Side-chain preferences of an antibody against a helix-hairpin-helix domain

An arginine, long and positively charged, stands on a helix at one side of the binding site, close to a glutamine and an asparagine. It belongs to the target, a helix-hairpin-helix DNA-binding motif class 1 domain-containing protein from a hydrothermal vent metagenome. The binder is an antibody Fv with a heavy chain (HC) and a light chain (LC). All structures and binding effects described here are computed predictions and may be mistaken.

Target sequence: MKRMTNVVLSVMMFCVTPLYSGLAWSGPVNINSADALTLAKELTGIGEKKAQAIVRYRDQNGPFTNIEALTNVKGISAKIIEKNKADLNL

Starting design: VH: EVQLVESGGGLVQPGGSLRLSCAASGFTINDHNIHWVRQAPGKGLEWVGWIKPESGATNYADSVKGRFTISADTSKNTAYLQMNSLRAEDTAVYYCARNLVVKTGGRKLVGVFAYWGQGTLVTVSS VL: DIQMTQSPSSLSASVGDRVTITCRASQDIDDYLAWYQQKPGKAPKLLIYSADSLQSGVPSRFSGSGSGTDFTLTISSLQPEDFATYYCQQDYRSPWTFGQGTKVEIK

The predicted pose of the binder on its target:
């Protein structure tokens, strides 16, 4: 019955993953396409106001060409980018 | 240190064309947004358009869209304003301007005009 | 487009006076507002950015305040070199729009 046990664990892990959103694997966030809600939820040190500022910036100035360009957004420092480096993509 | 110098203004007939230059020194235009802003005699300021030389992206005011083209030659550190189908209402002093970079931290305020040339006069008259 | 309305369109003042110029945006622009000074025959000069931040090299008698839709430029003690036209400009959304200007003249 080892195969049945492994299947049950795999199903339980998939079923539990949505319930542990704070522990869920957080894949990279696309800074050129993600909305303000997604940016605020997925990124450390980026709340609603900073997330809205990211969206405003790319709408007015065109898409970001690199992650470091986020420092041009009001309230976003190089330190915030470093904290989120693994979670940010274009 | 930062300097912008416009040139190419003059008298032109309605329907004519003119090309303005904005020669930059003390900074690399590829790292900034270059704007054109105009002022009709005795009137206020009107934004014309901008170029982001890094990507070649441009944007224009509706009043000039389809008639004016902004370009840049980064090897000459110069931006250009090509004006076609000129009208009497295009008569103005034309300024080029560069965005502000906040001294501490280096944040670019893309729509804030920290440096201006002295302007070049374009007169559209028969 | 965001319309910027300045008030007054002109004023007369004496050296030493406190001068206040207002600017109203047609919609909320947070603090994305700049102030410029322009003298006849010269390019505009940036005074204030982000509503209340003083540009490098600008005298401390100039100050800005406000957020949202209502903004103020204040000159605490008018000097002879301050007789000029003043413009507000929003940098919230393109097209970047200017107020109509306020001319400050000698009384």
């Amino acid at each position: 019955m080892k195969r049945m046990t492994n299947v049950v664990l795999s199903v339980m892990m998939f079923c539990v993953t949505p319930l542990y959103s704070g522990l869920a694997w957080s894949g990279p966030v696309n800074i050129n396409s993600a909305d303000a809600l997604t940016l605020a939820k997925e990124l450390t040190g980026i709340g609603e106001k900073k997330a809205q500022a990211i969206v405003r910036y790319r709408d007015q100035n065109g898409p970001f060409t690199n992650i470091e360009a986020l420092t041009n957004v009001k309230g976003i420092s190089a330190k915030i980018i470093e904290k989120n480096k693994a979670d940010l993509n274009l | 240190e930062v300097q912008l110098v416009e040139s190419g203004g003059g008298l032109v007939q309605p329907g004519g064309s003119l090309r303005l230059s904005c020669a930059a020194s003390g900074f690399t235009i590829n790292d900034h947004n270059i704007h054109w802003v105009r002022q009709a005699p005795g009137k206020g300021l009107e934004w014309v358009g901008w170029i982001k030389p890094e990507s070649g992206a441009t944007n224009y005011a509706d009043s000039v869209k389809g008639r004016f083209t902004i370009s840049a030659d980064t090897s000459k550190n110069t931006a250009y304003l090509q004006m076609n189908s000129l009208r009497a209402e295009d008569t103005a002093v034309y300024y080029c301007a560069r965005n502000l970079v906040v001294k501490t931290g280096g944040r670019k305020l893309v729509g804030v005009f920290a440096y201006w040339g002295q302007g070049t006069l374009v007169t559209v008259s028969s | 487009d965001i319309q910027m309305t300045q008030s007054p369109s002109s004023l007369s003042a004496s050296v030493g006076d406190r001068v206040t110029i207002t600017c109203r945006a047609s919609q909320d622009i947070d603090d994305y507002l700049a102030w410029y000074q322009q003298k006849p025959g010269k390019a505009p000069k940036l005074l204030i950015y982000s509503a209340d931040s003083l540009q490098s090299g600008v005298p401390s008698r100039f100050s800005g305040s406000g957020s949202g839709t209502d903004f103020t430029l204040t000159i605490s003690s008018l000097q002879p070199e301050d007789f000029a036209t003043y413009y507000c400009q929003q940098d919230y959304r393109s097209p970047w729009t200017f107020g109509q200007g306020t001319k400050v003249e000698i009384k």

Numbering is sequential along each chain; binder residues carry HC or LC, and unprefixed residues are the target's. Initially, LC Tyr32 and LC Tyr92 meet Arg56, while LC Ser94 and LC Trp96 meet Gln60. HC Arg107 and HC Lys108 lie against Asn72, and LC Asp30 and LC Asp31 form salt bridges with Lys74. Each design is made from, and compared with, the best design so far.

For the HC R107Y variant, binding to the target probably improves. In CDR-H3, the arginine rests against Asn72 and Lys74; tyrosine keeps these contacts and adds Val73. HC Lys108 now hydrogen-bonds to Asn72 backbone to backbone, although LC Asp30 loses its salt bridge. A neutral ring plausibly makes a better neighbour for Lys74 than another positive charge. The edit is carried forward.

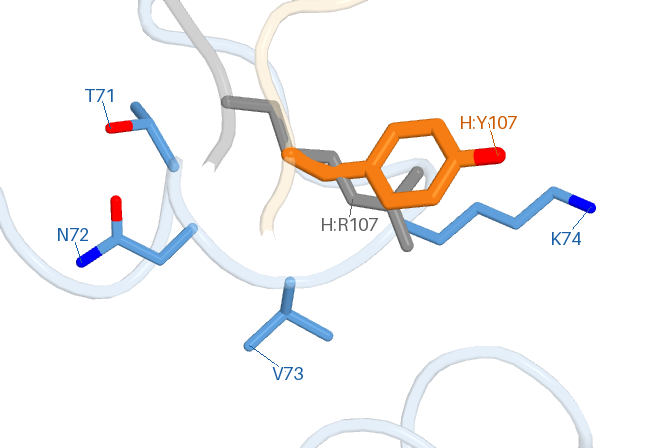
HC R107Y beside Asn72, Val73 and Lys74, with the old side chain gray, the new one orange and target residues blue. Each close-up shows one of several predicted models, with close polar atoms joined by dashes; the description keeps to bonds found in a majority of the models.

With HC Y107P, the binder is predicted to bind about as before. Proline retains only Lys74 among the tyrosine's partners, but HC Leu109 and LC Tyr32 come to rest against that lysine, and LC Ser50 hydrogen-bonds to it. These additions may offset the lost surface. Tyrosine stays.

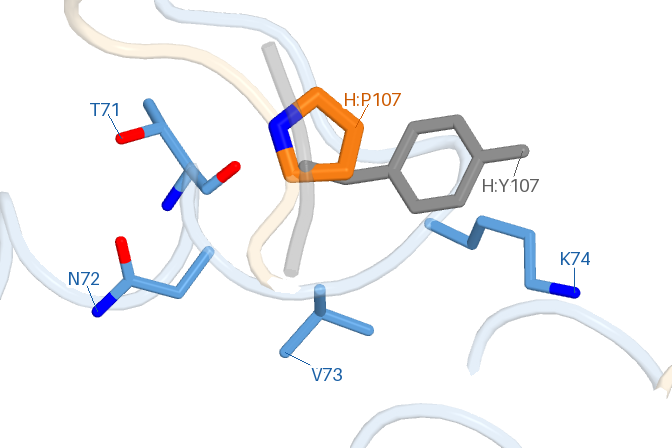
HC Y107P with Asn72, Val73 and Lys74.

Were the binder to take on LC Y32R, the expected result would be a large loss of binding. This CDR-L1 tyrosine lies along Arg56 and hydrogen-bonds to it. The variant cannot be placed reliably, so its contacts are unknown, but exchanging the ring for a positive charge beside Arg56 is likely to be unfavourable.

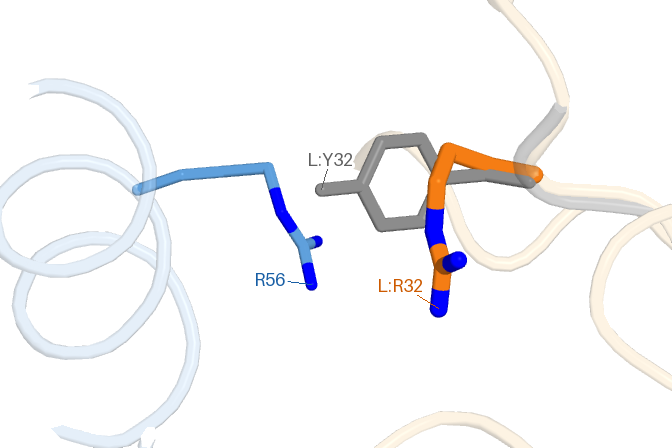
LC Y32R near Arg56, with the variant laid onto the earlier design's pose.

The predicted effect of HC Y107H with LC Y92D is a large reduction in binding. Histidine offers a smaller ring to Asn72, Val73 and Lys74. Aspartate replaces a CDR-L3 tyrosine whose backbone hydrogen-bonds to Arg56, and its complementary charge does not rescue the pair. The complex is too uncertain to interpret, and neither edit can be singled out.

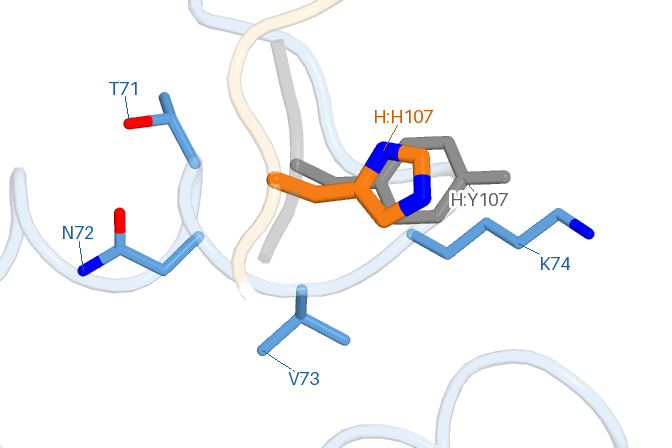
HC Y107H with Asn72, Val73 and Lys74.

When HC W50N and LC Y92A are introduced, the modelled complex is weaker. The CDR-H2 tryptophan presses against Asn61, while LC Tyr92 holds Arg56 through its backbone. Alanine could in principle keep that bond, but no dependable arrangement emerges. Removing aromatic bulk from either position or both may cost support.

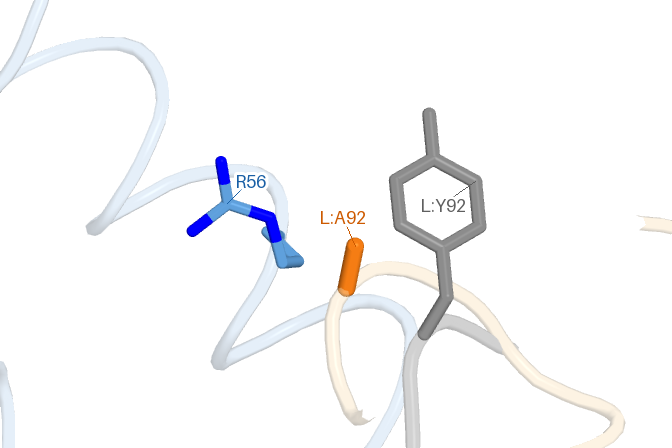
LC Y92A beside Arg56.

For the HC E54Y variant, binding probably deteriorates sharply. The CDR-H2 glutamate touches Thr65, in a target loop, and hydrogen-bonds to it. With tyrosine, the binding geometry is unresolved. A flexible carboxylate is a good partner for a threonine hydroxyl, and a bulky ring may be unable to reproduce that fit.

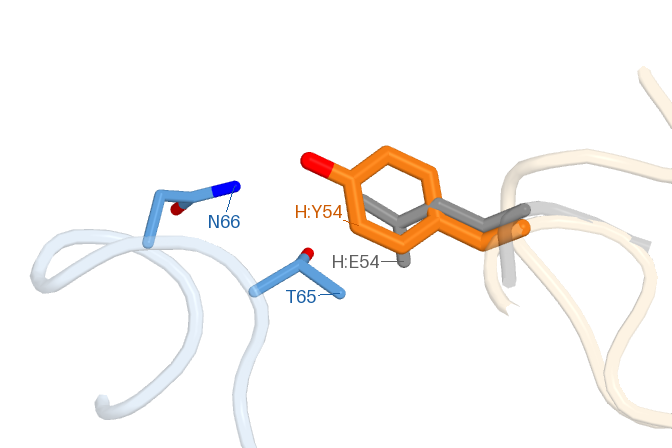
HC E54Y near Thr65 and Asn66, with the variant superimposed on the earlier design's pose.

Carrying HC Y107I, the binder is expected to bind much less readily. The tyrosine's contacts with Asn72, Val73 and Lys74 give way to an uncertain placement. Since proline is tolerated, loss of aromaticity alone cannot explain this; isoleucine's branching next to the backbone may suit the loop poorly.

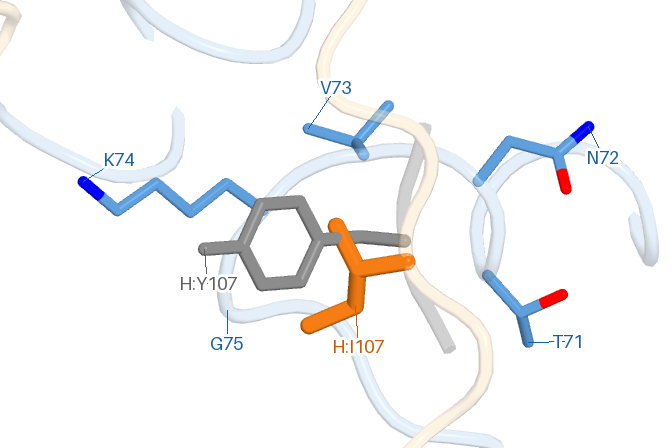
HC Y107I with Asn72, Val73, Lys74 and Gly75.

Were the binder to adopt HC N33H and LC R93Y, the predicted result would be a loss of binding. In CDR-H1, the asparagine hydrogen-bonds to Asn61; histidine bonds to that residue's backbone and leans against it. In CDR-L3, tyrosine touches Gln60 just as arginine does. The contacts do not explain the decline, and the edits are not separated.

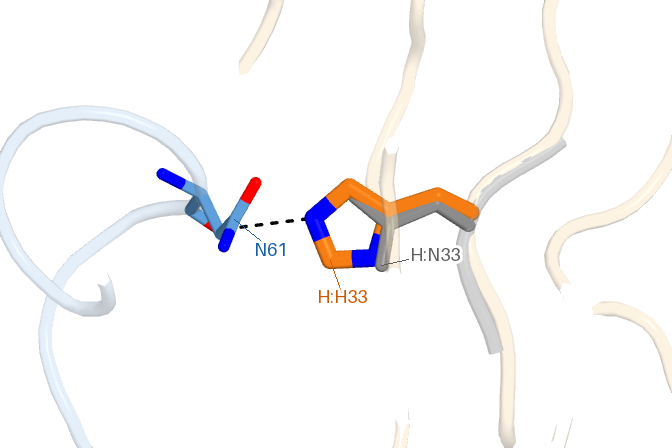
HC N33H beside Asn61.

The computed effect of LC Y32Q with LC Y92I is a reduction in binding. Both tyrosines hydrogen-bond to Arg56, the latter through its backbone, and the variant has no trustworthy placement. Neither replacement offers the flat aromatic face that suits an arginine, a possible cause that cannot be assigned to one position.

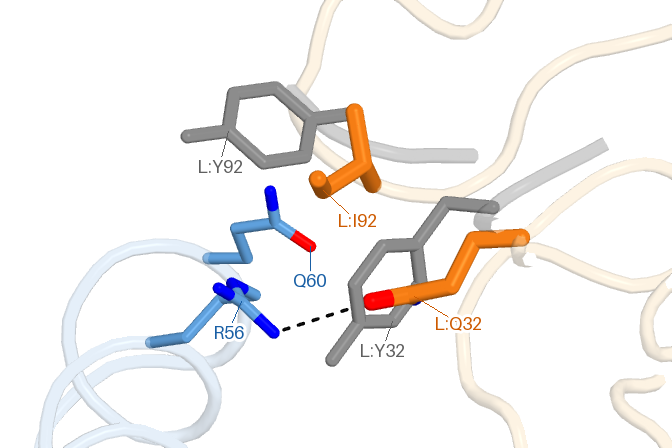
LC Y32Q and LC Y92I with Arg56 and Gln60.

When HC E54K and HC Y107P are introduced, the predicted complex is far weaker. Lysine cannot accept a hydrogen bond from Thr65 as glutamate can, and proline removes the ring beside Asn72, Val73 and Lys74. The new contacts are indeterminate. Because proline alone is roughly neutral, suspicion falls mainly on the lysine.

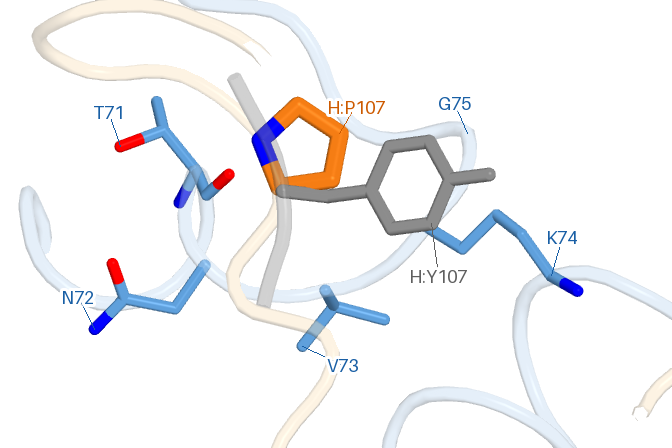
HC Y107P with Asn72, Val73, Lys74 and Gly75.

For the LC D91Q variant, binding probably deteriorates. This CDR-L3 aspartate hydrogen-bonds to Arg56 through its backbone, whereas glutamine only grazes Gln60. LC Tyr92 gains a hydrogen bond to Arg56, apparently without compensating. The short acidic side chain may help position the loop or attract the arginine.

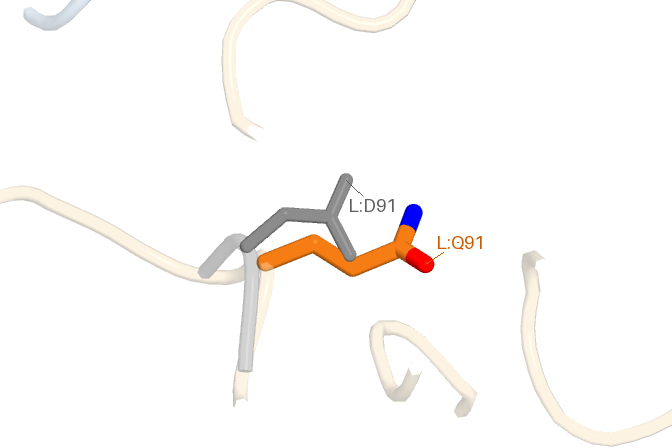
LC D91Q, with no target residue close enough to be drawn.

With HC W50F and LC Y32W, the binder is predicted to bind far less readily. Phenylalanine shrinks the ring against Asn61, while tryptophan enlarges the ring against Arg56 and removes its hydroxyl. The model settles on no clear complex. Aromatic character alone seems insufficient at one or both positions.

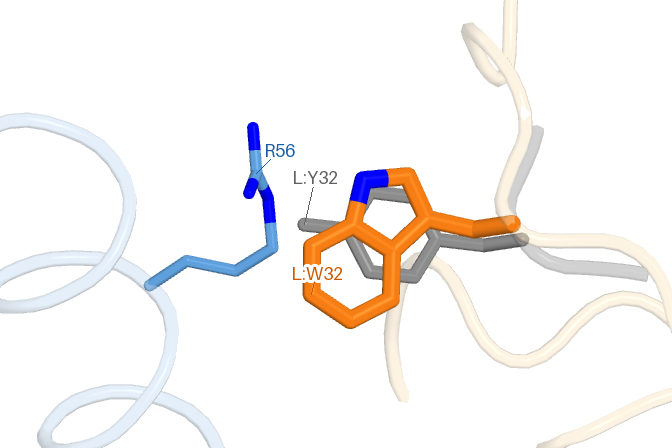
LC Y32W beside Arg56.

Were the binder to take on HC E54Y and HC K108Y, a large loss of binding would be expected. The glutamate engages Thr65, and the CDR-H3 lysine lies against Asn72, bonding backbone to backbone. The variant's position is doubtful. HC E54Y alone already fares very poorly, so little is learned about HC K108Y.

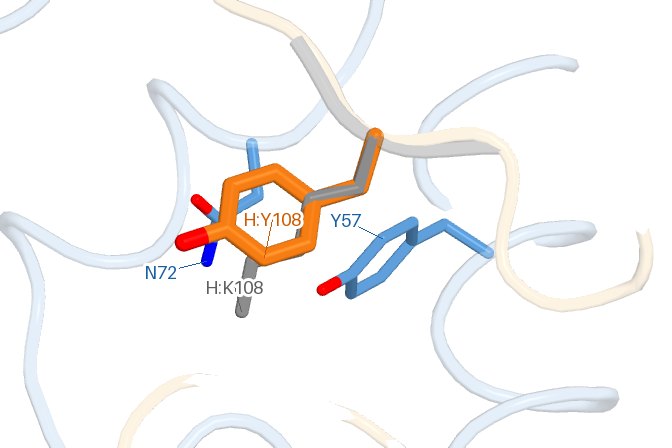
HC K108Y near Tyr57 and Asn72, with the variant laid onto the earlier design's pose.

The predicted effect of LC Y32N is a reduction in binding. Where tyrosine lies along Arg56 and hydrogen-bonds to it, the shorter asparagine scarcely reaches it. LC Asp91 also loses its backbone bond to Arg56, suggesting that the tyrosine helps hold the arginine in place for its neighbours.

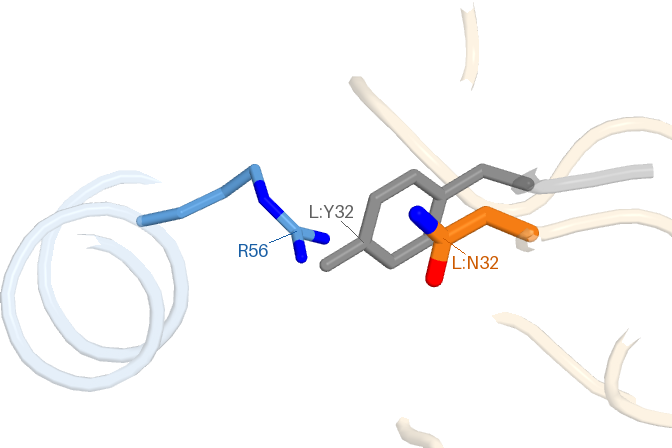
LC Y32N beside Arg56.

When HC Y107Q is introduced, the modelled complex is weaker. Glutamine keeps the contact with Lys74 but gives up Asn72 and Val73. Proline loses the same contacts, but glutamine brings none of the accompanying gains around Lys74, which may account for the difference.

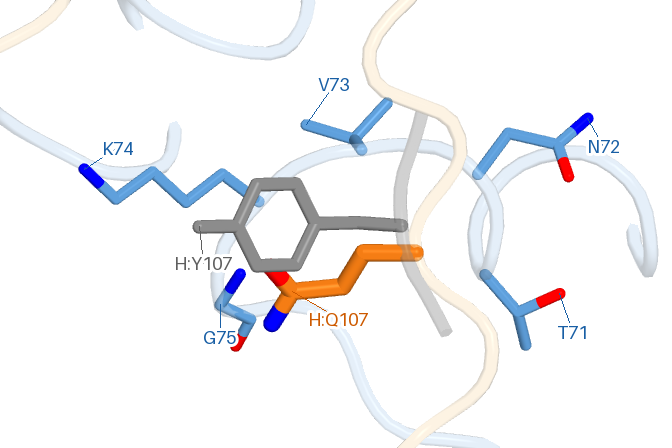
HC Y107Q with Asn72, Val73, Lys74 and Gly75.

For the variant with HC E54Y and HC Y107L, binding probably deteriorates severely. The edits replace the glutamate at Thr65 and the ring along Asn72, Val73 and Lys74, leaving no credible model of the contacts. HC E54Y could account for the loss by itself, so leucine cannot be judged.

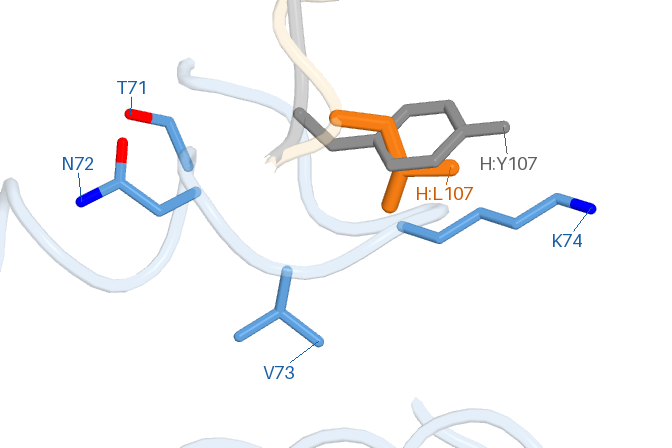
HC Y107L near Asn72, Val73 and Lys74, with the variant superimposed on the earlier design's pose.

Bearing LC R93K and LC W96R, the binder is expected to bind more readily. Both original CDR-L3 residues rest against Gln60. Lysine only brushes it, but the new arginine hydrogen-bonds to the Gln60 backbone and to Asn61. These bonds may outweigh the arginine's proximity to the like-charged Arg56, along with the lost bond from HC Asn33 to Asn61 and the lost contact of HC Tyr107 with Val73. Neither edit is tested alone, and both are carried forward.

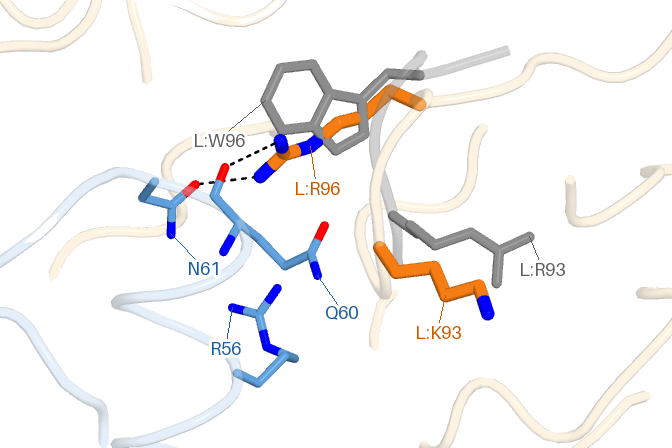
LC R93K and LC W96R with Arg56, Gln60 and Asn61.

Were the binder to take on HC S55A, the predicted result would be a large improvement in binding. This CDR-H2 serine makes only glancing contact with Thr65, whereas alanine settles against Pro63. A methyl group plausibly suits the nonpolar proline ring better than a hydroxyl that must shed water to approach it. The edit is kept.

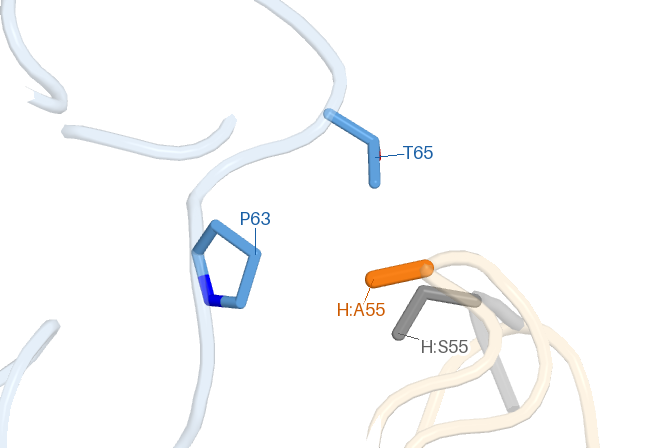
HC S55A with Pro63 and Thr65.

The best design overall therefore combines HC R107Y, HC S55A, LC R93K and LC W96R. It is predicted to bind far better than the starting design, with a confidently modelled interface.

Final design: VH: EVQLVESGGGLVQPGGSLRLSCAASGFTINDHNIHWVRQAPGKGLEWVGWIKPEAGATNYADSVKGRFTISADTSKNTAYLQMNSLRAEDTAVYYCARNLVVKTGGYKLVGVFAYWGQGTLVTVSS VL: DIQMTQSPSSLSASVGDRVTITCRASQDIDDYLAWYQQKPGKAPKLLIYSADSLQSGVPSRFSGSGSGTDFTLTISSLQPEDFATYYCQQDYKSPRTFGQGTKVEIK

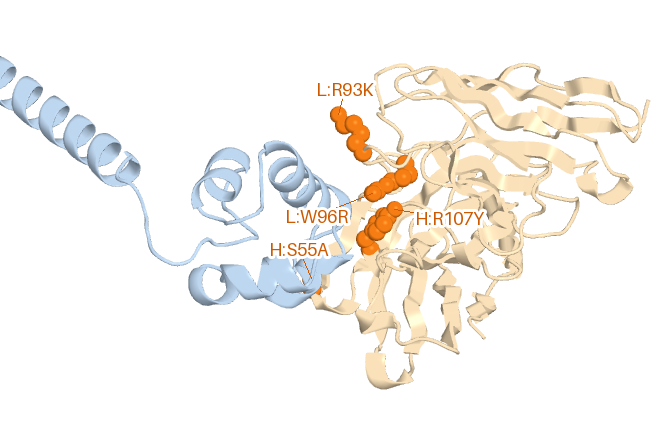
The whole final complex, with the target pale blue, the binder pale orange and side chains that differ from the start as orange spheres.

The predictions favour an interface running from Arg56 through Gln60 and Asn61 into the loop ending at Thr65. Around Arg56, they favour tyrosine at LC 32 and a short acid at LC 91, with LC Tyr92 alongside; the latter two bond through their backbones. Gln60 and Asn61 suit hydrogen-bonding partners, supplied by HC Asn33, HC Trp50, LC Ser94 and LC Arg96, the last assessed only together with LC Lys93. HC Trp50 also provides a broad surface extending to Gly62.

Along the target loop, the predictions favour small nonpolar side chains against Pro63, as at HC Ala55 and HC Ala57, and a hydrogen-bonding glutamate at HC 54 for Thr65. HC Lys52 touches Gly62 and bonds to the Pro63 backbone, while HC Lys108 maintains contact with Asn72. At HC 107, tyrosine or proline is preferred, although this position is not among the final design's contacts.

The substitutions to avoid, on these predictions, are arginine or asparagine at LC 32, glutamine at LC 91, tyrosine and probably lysine at HC 54, and isoleucine or glutamine at HC 107. Replacing HC Trp50 or LC Tyr92 also warrants caution, though that evidence comes only from paired edits.